Replacements in an antibody Fv against human COA8

The target is human cytochrome c oxidase assembly factor 8 (COA8), a mitochondrial protein.

Target sequence: APERGAERRDTAPSGVSRFCPPRKSCHDWIGPPDKYSNLRPVHFYIPENESPLEQKLRKLRQETQEWNQQFWANQNLTFSKEKEEFIHSRLKTKGLGLRTESGQKATLNAEEMADFYKEFLSKNFQKHMYYNRDWYKRNFAITFFMGKVALERIWNKLKQKQKKRSN

Starting Fv: VH: EVQLVESGGGLVQPGRSLRLSCAASGFTFWSYGMNWVRQAPGKGLEWVSYINSSGGSTSYADSVQGRFTISRDNGKNSLYLQMNSLRAEDTALYFCAKDFEFASMSFDYWGQGTMVTVSS VL: QSELTQPRSVSGSPGQSVTISCTGTSSNIGAGLDVHWYQQHPGKAPKLLISDNSNRPSGVPDRFSGSKSGNTASLTISGLQAEDEADYYCQSYDGSLDAYVFGTGTDVTVL

Co-folded model of the target and the binder:
Amino acid sequence: APERGAERRDTAPSGVSRFCPPRKSCHDWIGPPDKYSNLRPVHFYIPENESPLEQKLRKLRQETQEWNQQFWANQNLTFSKEKEEFIHSRLKTKGLGLRTESGQKATLNAEEMADFYKEFLSKNFQKHMYYNRDWYKRNFAITFFMGKVALERIWNKLKQKQKKRSN
Amino acid sequence: EVQLVESGGGLVQPGRSLRLSCAASGFTFWSYGMNWVRQAPGKGLEWVSYINSSGGSTSYADSVQGRFTISRDNGKNSLYLQMNSLRAEDTALYFCAKDFEFASMSFDYWGQGTMVTVSS
Amino acid sequence: QSELTQPRSVSGSPGQSVTISCTGTSSNIGAGLDVHWYQQHPGKAPKLLISDNSNRPSGVPDRFSGSKSGNTASLTISGLQAEDEADYYCQSYDGSLDAYVFGTGTDVTVL
Repeated sequence: APERGAERRDTAPSGVSRFCPPRKSCHDWIGPPDKYSNLRPVHFYIPENESPLEQKLRKLRQETQEWNQQFWANQNLTFSKEKEEFIHSRLKTKGLGLRTESGQKATLNAEEMADFYKEFLSKNFQKHMYYNRDWYKRNFAITFFMGKVALERIWNKLKQKQKKRSN
Repeated sequence: EVQLVESGGGLVQPGRSLRLSCAASGFTFWSYGMNWVRQAPGKGLEWVSYINSSGGSTSYADSVQGRFTISRDNGKNSLYLQMNSLRAEDTALYFCAKDFEFASMSFDYWGQGTMVTVSS
Repeated sequence: QSELTQPRSVSGSPGQSVTISCTGTSSNIGAGLDVHWYQQHPGKAPKLLISDNSNRPSGVPDRFSGSKSGNTASLTISGLQAEDEADYYCQSYDGSLDAYVFGTGTDVTVL
């Protein structure tokens, strides 16, 4: 079975909706860092009596996590590839090999690398500006829906208290 | 400035396959969920499929589940719909539609549609 | 198919108001999920008219207004104009189907 998010509702006890011990968790749980993005995935708990509003919140959080992981995985890959290409180009221009006498990859000093970092930041500035805008929009939306869910839960508690007293 | 252009429609026989494409421009395509919505001649709108911004989550209307596959290529700003085992009732104008905002669950931009006709 | 019920048609004279109803169920509108409205002229793609029950996107005239109560949403067109003659669809999300759902559509005629 795939280990991505499929580790499974079977490892959490069913039927417990509000509070459980960590071993029998009814809560979201955080996995190890993803190899490519370095972000820790959240594995979302799905209660048996999930309301439509709770379902929408969970899907929005899950989708935002996937969006964020894809962005950083792509950025990390691009950064690593362009950095290595820059180093190789400058070493060849200087007539130097790609490895040191000890067999380790040759590098450039900090002053030589400053041109790369400046170029990379300039090239990707607009993309990161759009990412930051959408990151804040997504997190605002999530916070708003968390509030709506919290109000729904308070309302349901009040209806249960009212029903008991009317008996 | 936002543009969605569908293509790949045509006349096909029942049981055959067709692949629709949607080219997107004028917005950060990779940041938005995308949808296919269809409209049979003289009929109303019917949602067909959704794919989230990363492509990691998809959903389908019951009428197409198991036959249609939605996909996207964020590097090419393109959305796709693979339609297998086509039936006469799949005859419709197929629209590509962009999610408005992340919490709204509404569609702010639509393409002009590509016509799919399934007939013997 | 469609789970949201709309009247098949409504009509009004120029300058009058018309209201289009959209009735859902406890798995969509009745669960507190928002309703959105689209306008579609013949041969054209739908256009988002109202989002989140009552929000008017930029460029939509203020004669269009939306509201929601219980299982029912309403779109009101005040001061009906000839260009308002079109089909109108409501739309929501349905938690039990895990699907977006459209209304049956309403043909608005300007007399």

The site is helical and draws on two stretches of COA8, P52 to F71 and K127 to K148. Charged residues such as K56, K59, E63 and R138 lie among hydrophobic ones such as L60, W67 and Y131. Antibody residues are labelled heavy-chain or light-chain and numbered sequentially along each chain; residues with no chain label belong to the target. All structures here are predicted, and the binding outcomes are computed from them rather than measured. Each variant is compared with the baseline, the best design up to that point.

1. Predicted binding strength for the heavy-chain G56N variant seems level with the baseline. In CDR-H2, the glycine only grazes E66, whereas the asparagine rests against it. The added contact brings no clear benefit, so glycine stays.

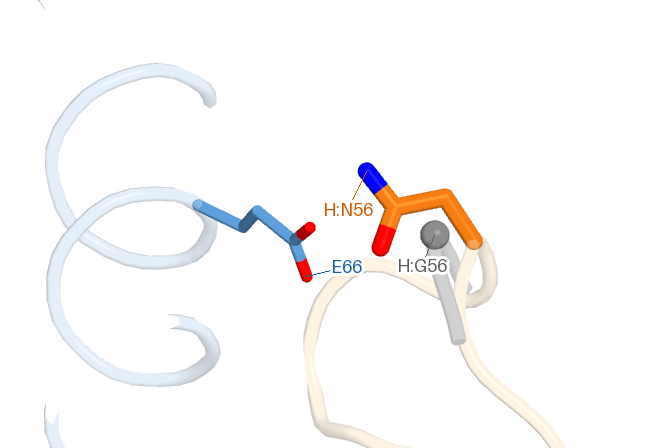
Heavy-chain G56N beside E66, with the old residue in gray, the new one in orange and the target in blue. The close-ups each come from a single predicted structure, whose polar contacts are dashed; only those that persist from model to model count as bonds in the text.

2. Heavy-chain M105E yields a binder predicted to grip the target about as firmly as the baseline. This CDR-H3 methionine lies against K56, and glutamate keeps that contact while adding a salt bridge. The cost of stripping water from the charges may cancel the gain, and the replacement is dropped.

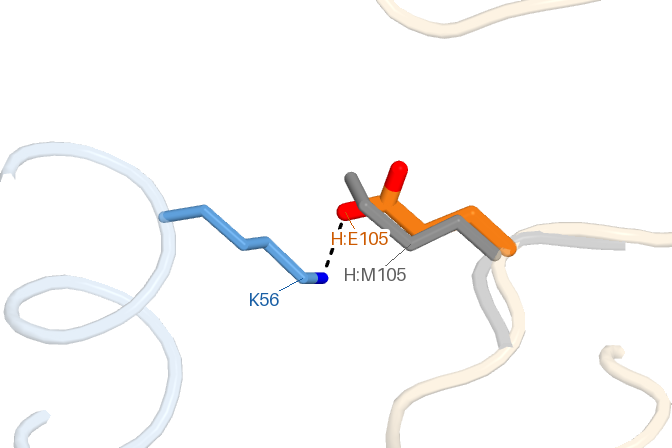
Heavy-chain M105E beside target K56.

3. If heavy-chain M105W is made, binding is expected to be far better. Where methionine reaches only K56, tryptophan spreads across K56, K59 and L60. A broad ring plausibly suits this surface of leucine and aliphatic lysine stems. Nearby, heavy-chain F102 shifts from D134 and K137 toward L60, A141 and I142. This becomes the baseline.

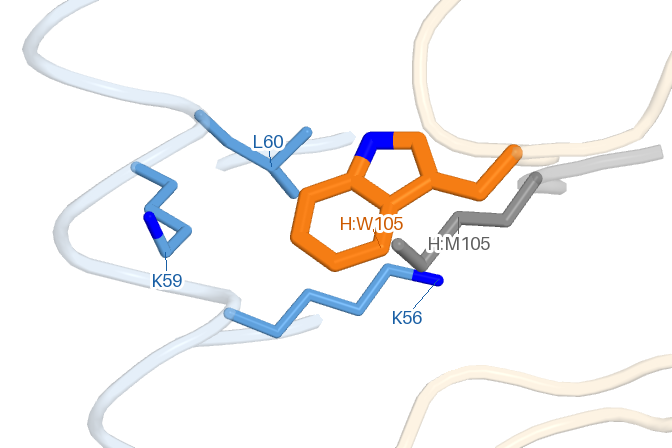
Heavy-chain M105W with target K56, K59 and L60.

4. Modelled binding for the heavy-chain A103N variant looks much like that of the baseline. Both residues at this CDR-H3 position touch L60 and hydrogen-bond to K56 through the backbone. Asparagine also reaches A141, to no evident advantage, and is not kept.

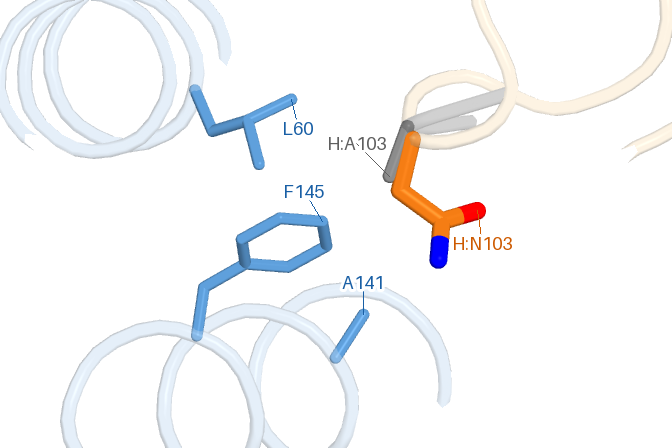
Heavy-chain A103N with target L60, A141 and F145.

5. Heavy-chain A103G gives a binder predicted to hold the target slightly more firmly. Glycine gives up the contact with L60 but retains the backbone bond to K56, and light-chain D34 gains a salt bridge to K148. Removing the methyl may let the loop settle more comfortably. Glycine is carried forward.

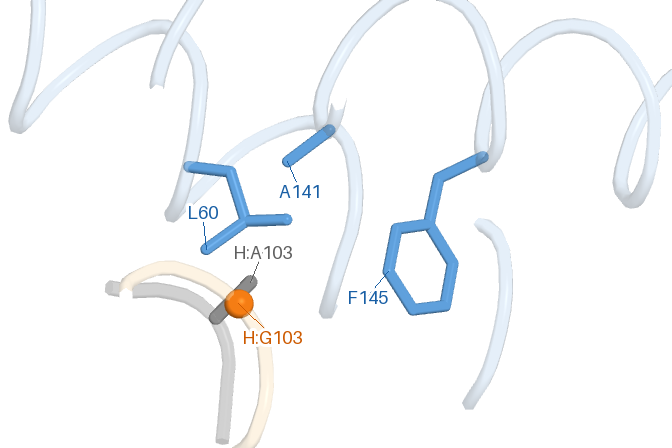
Heavy-chain A103G with target L60, A141 and F145.

6. With heavy-chain N52T/W105Y, binding is expected to be comparable to the baseline. In CDR-H2, threonine reproduces the asparagine's packing against E63 and hydrogen bond to E66. Tyrosine keeps only K56 of the tryptophan's partners, while heavy-chain S31 and S53 gain hydrogen bonds to W67 and E63, respectively. Another aromatic ring may be adequate, or the new bonds may compensate; the pairing leaves this open. Neither replacement is kept.

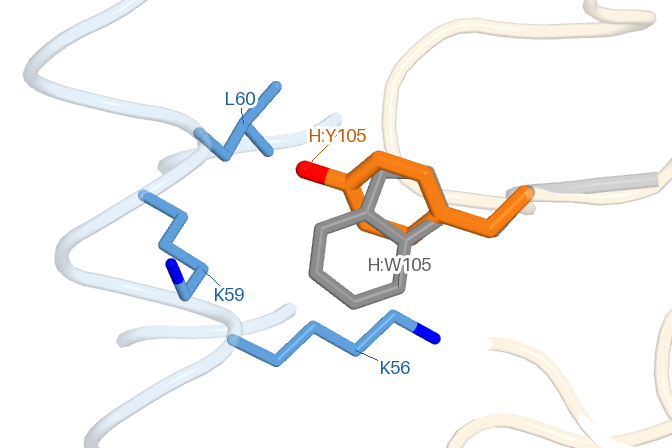
Heavy-chain W105Y with target K56, K59 and L60.

7. Computed binding strength for the heavy-chain N52S/light-chain G95S variant seems slightly higher than for the baseline. The heavy-chain serine stays against E63 but loses the bond to E66. The light-chain serine, in CDR-L3, settles against P52, which glycine only brushed. Heavy-chain F102 also returns to D134 and K137, and heavy-chain W105 leaves L60. Both replacements enter the baseline, though neither can be credited alone.

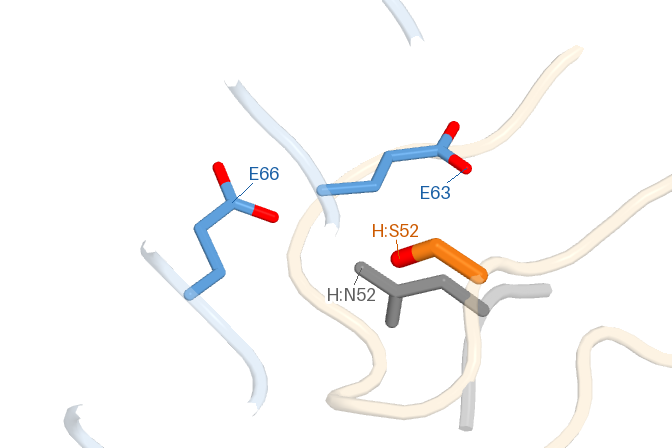
Heavy-chain N52S with target E63 and E66.

8. Heavy-chain G103P yields a binder predicted to grip slightly less firmly. Proline preserves the backbone bond to K56 and adds contact with L60 and A141. In CDR-H1, however, heavy-chain T28 loses Y130 and R133, and heavy-chain W30 loses Y131. A stiffer CDR-H3 may change how the whole Fv sits. Glycine remains.

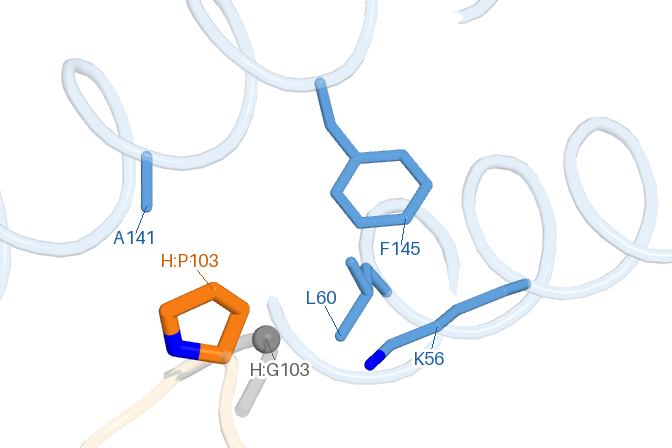
Heavy-chain G103P with target K56, L60, A141 and F145.

9. If heavy-chain G56K is made, predicted binding is about the same. Lysine lies against E66 more fully than glycine but forms no salt bridge, and the heavy-chain framework residue N74 loses its hydrogen bond to Q70. As with asparagine here, the baseline is unchanged.

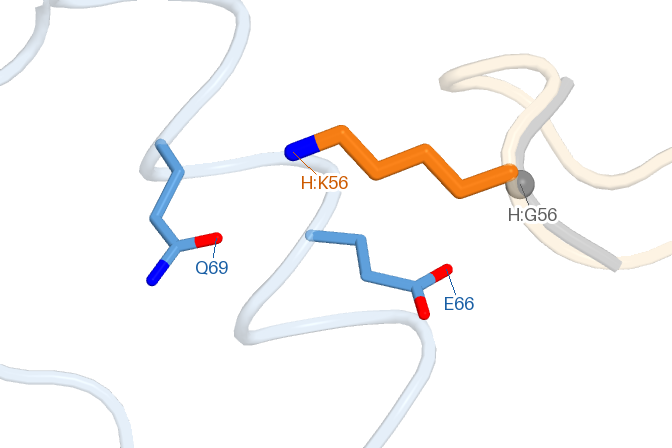
Heavy-chain G56K with target E66 and Q69.

10. Predicted binding strength for the heavy-chain F102E variant is lower than for the baseline. The CDR-H3 phenylalanine lies across D134, K137 and R138. Glutamate keeps only R138, forming a salt bridge with it, and brings its negative charge close to E63. Lost ring packing and charge repulsion probably outweigh the new ion pair, and the replacement is dropped.

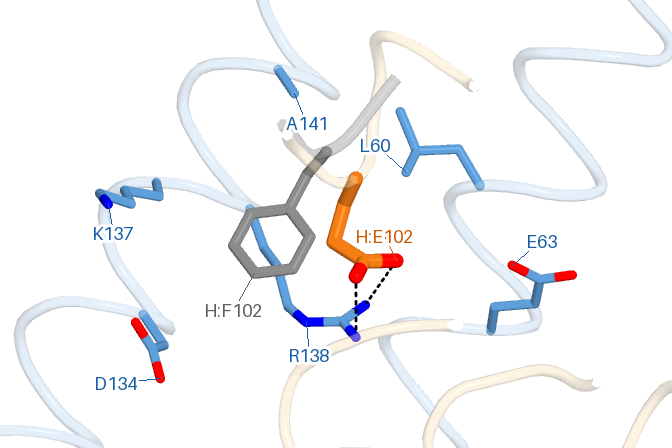
Heavy-chain F102E with target E63, D134, K137 and R138.

11. Heavy-chain F102Y produces a binder modelled to hold on slightly more firmly. The ring keeps R138 and trades D134 and K137 for L60. Tyrosine also hydrogen-bonds to T64, R138 and the backbone of L60 and T64, while heavy-chain E101 regains its salt bridge to K137. The hydroxyl seems to help link the two stretches of the site without sacrificing aromatic packing. This is the new baseline.

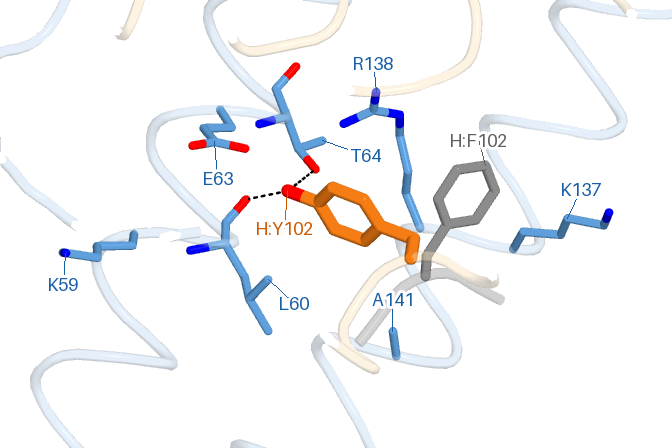
Heavy-chain F102Y with target L60, T64, K137 and R138.

12. With light-chain D98W, binding is expected to be comparable. This CDR-L3 position exchanges a salt bridge with K59 for packing against Q55, and light-chain Y93 and S95 gain hydrogen bonds to Q55. The trade appears roughly even, so aspartate stays.

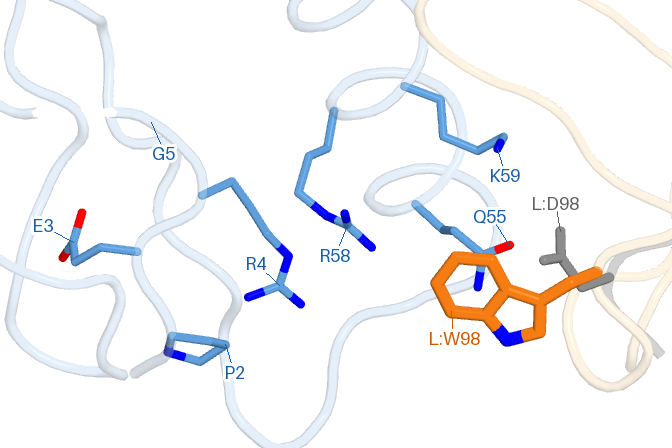
Light-chain D98W with target Q55, R58, K59 and the segment P2 to G5.

13. Computed binding for the heavy-chain Y102D variant is weaker than for the baseline. Aspartate loses the tyrosine's packing and hydrogen bonds around L60, T64 and R138, and merely skims K137 and A141. Together with the glutamate result, this suggests that an acid cannot stand in for the ring. Tyrosine is retained.

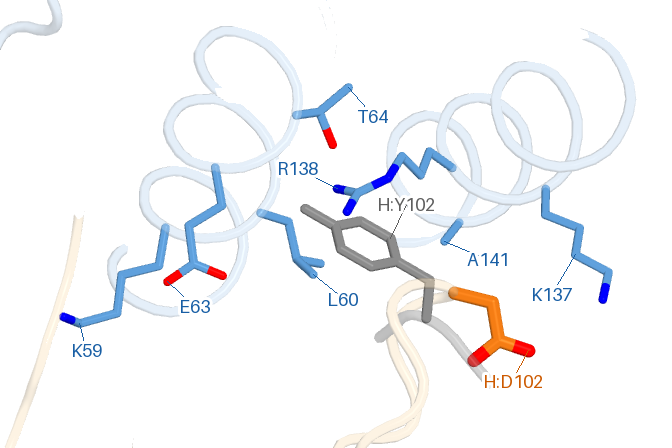
Heavy-chain Y102D with target L60, T64, K137, R138 and A141.

14. Light-chain G32L yields a binder whose predicted grip is probably less firm. The CDR-L1 glycine scarcely meets L53 and K148, whereas leucine presses against L53 and E152. Meanwhile heavy-chain S57, E101 and Y102 lose their polar links to E66, K137 and the L60 backbone, respectively. Bulk at this edge may disturb the heavy-chain fit, and the replacement is not kept.

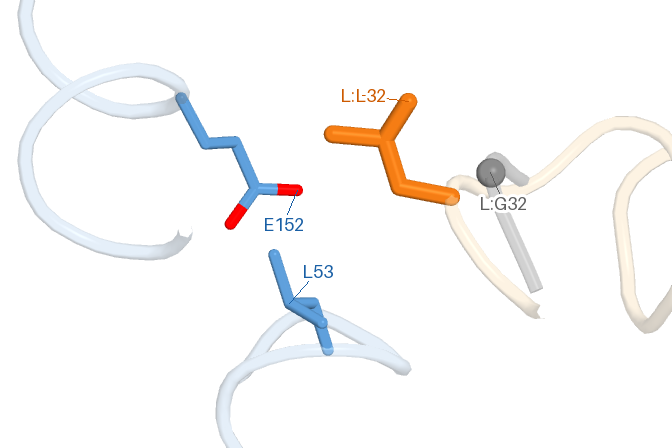
Light-chain G32L with target L53 and E152.

The best design overall is variant 11, which carries heavy-chain N52S/F102Y/A103G/M105W and light-chain G95S. It is predicted to bind far better than the starting Fv, and its interface is modelled with confidence.

Final Fv: VH: EVQLVESGGGLVQPGRSLRLSCAASGFTFWSYGMNWVRQAPGKGLEWVSYISSSGGSTSYADSVQGRFTISRDNGKNSLYLQMNSLRAEDTALYFCAKDFEYGSWSFDYWGQGTMVTVSS VL: QSELTQPRSVSGSPGQSVTISCTGTSSNIGAGLDVHWYQQHPGKAPKLLISDNSNRPSGVPDRFSGSKSGNTASLTISGLQAEDEADYYCQSYDSSLDAYVFGTGTDVTVL

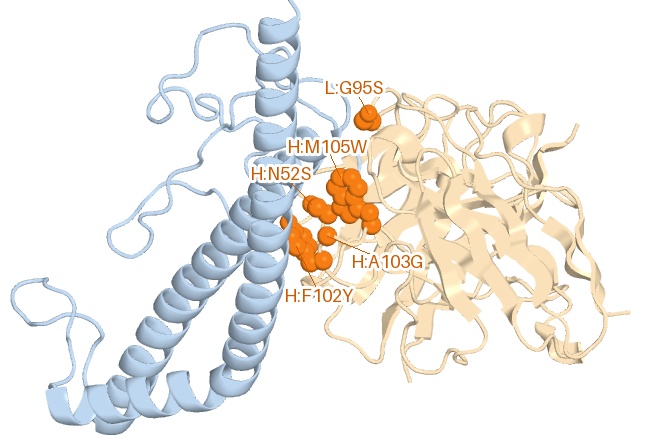
The final complex, with COA8 in pale blue, the Fv in pale orange and the side chains that differ from the start as orange spheres.

The predictions favor a binder that presents aromatic CDR-H3 side chains to this site. Tryptophan at heavy-chain 105, over K56, K59 and L60, gives the one large gain, although tyrosine is tolerated there alongside heavy-chain N52T. At heavy-chain 102, tyrosine between L60, T64 and R138 is slightly preferred to phenylalanine. Heavy-chain 103 holds K56 through its backbone and does best, narrowly, as glycine. Serines at heavy-chain 52 and light-chain 95 help a little as a pair.

Around this core, heavy-chain W30 covers W67, F71 and Y131, polar CDR-H2 residues bond to E63, E66 and Q70, and heavy-chain E101 pairs with K137, though these particular residues are never varied. The replacements tried at heavy-chain 56 and light-chain 98 make little difference. The predictions disfavor acids at heavy-chain 102, proline at heavy-chain 103 mildly, and probably leucine at light-chain 32. Despite the site's many basic residues, neither glutamate introduced next to them improves predicted binding, even with a salt bridge formed.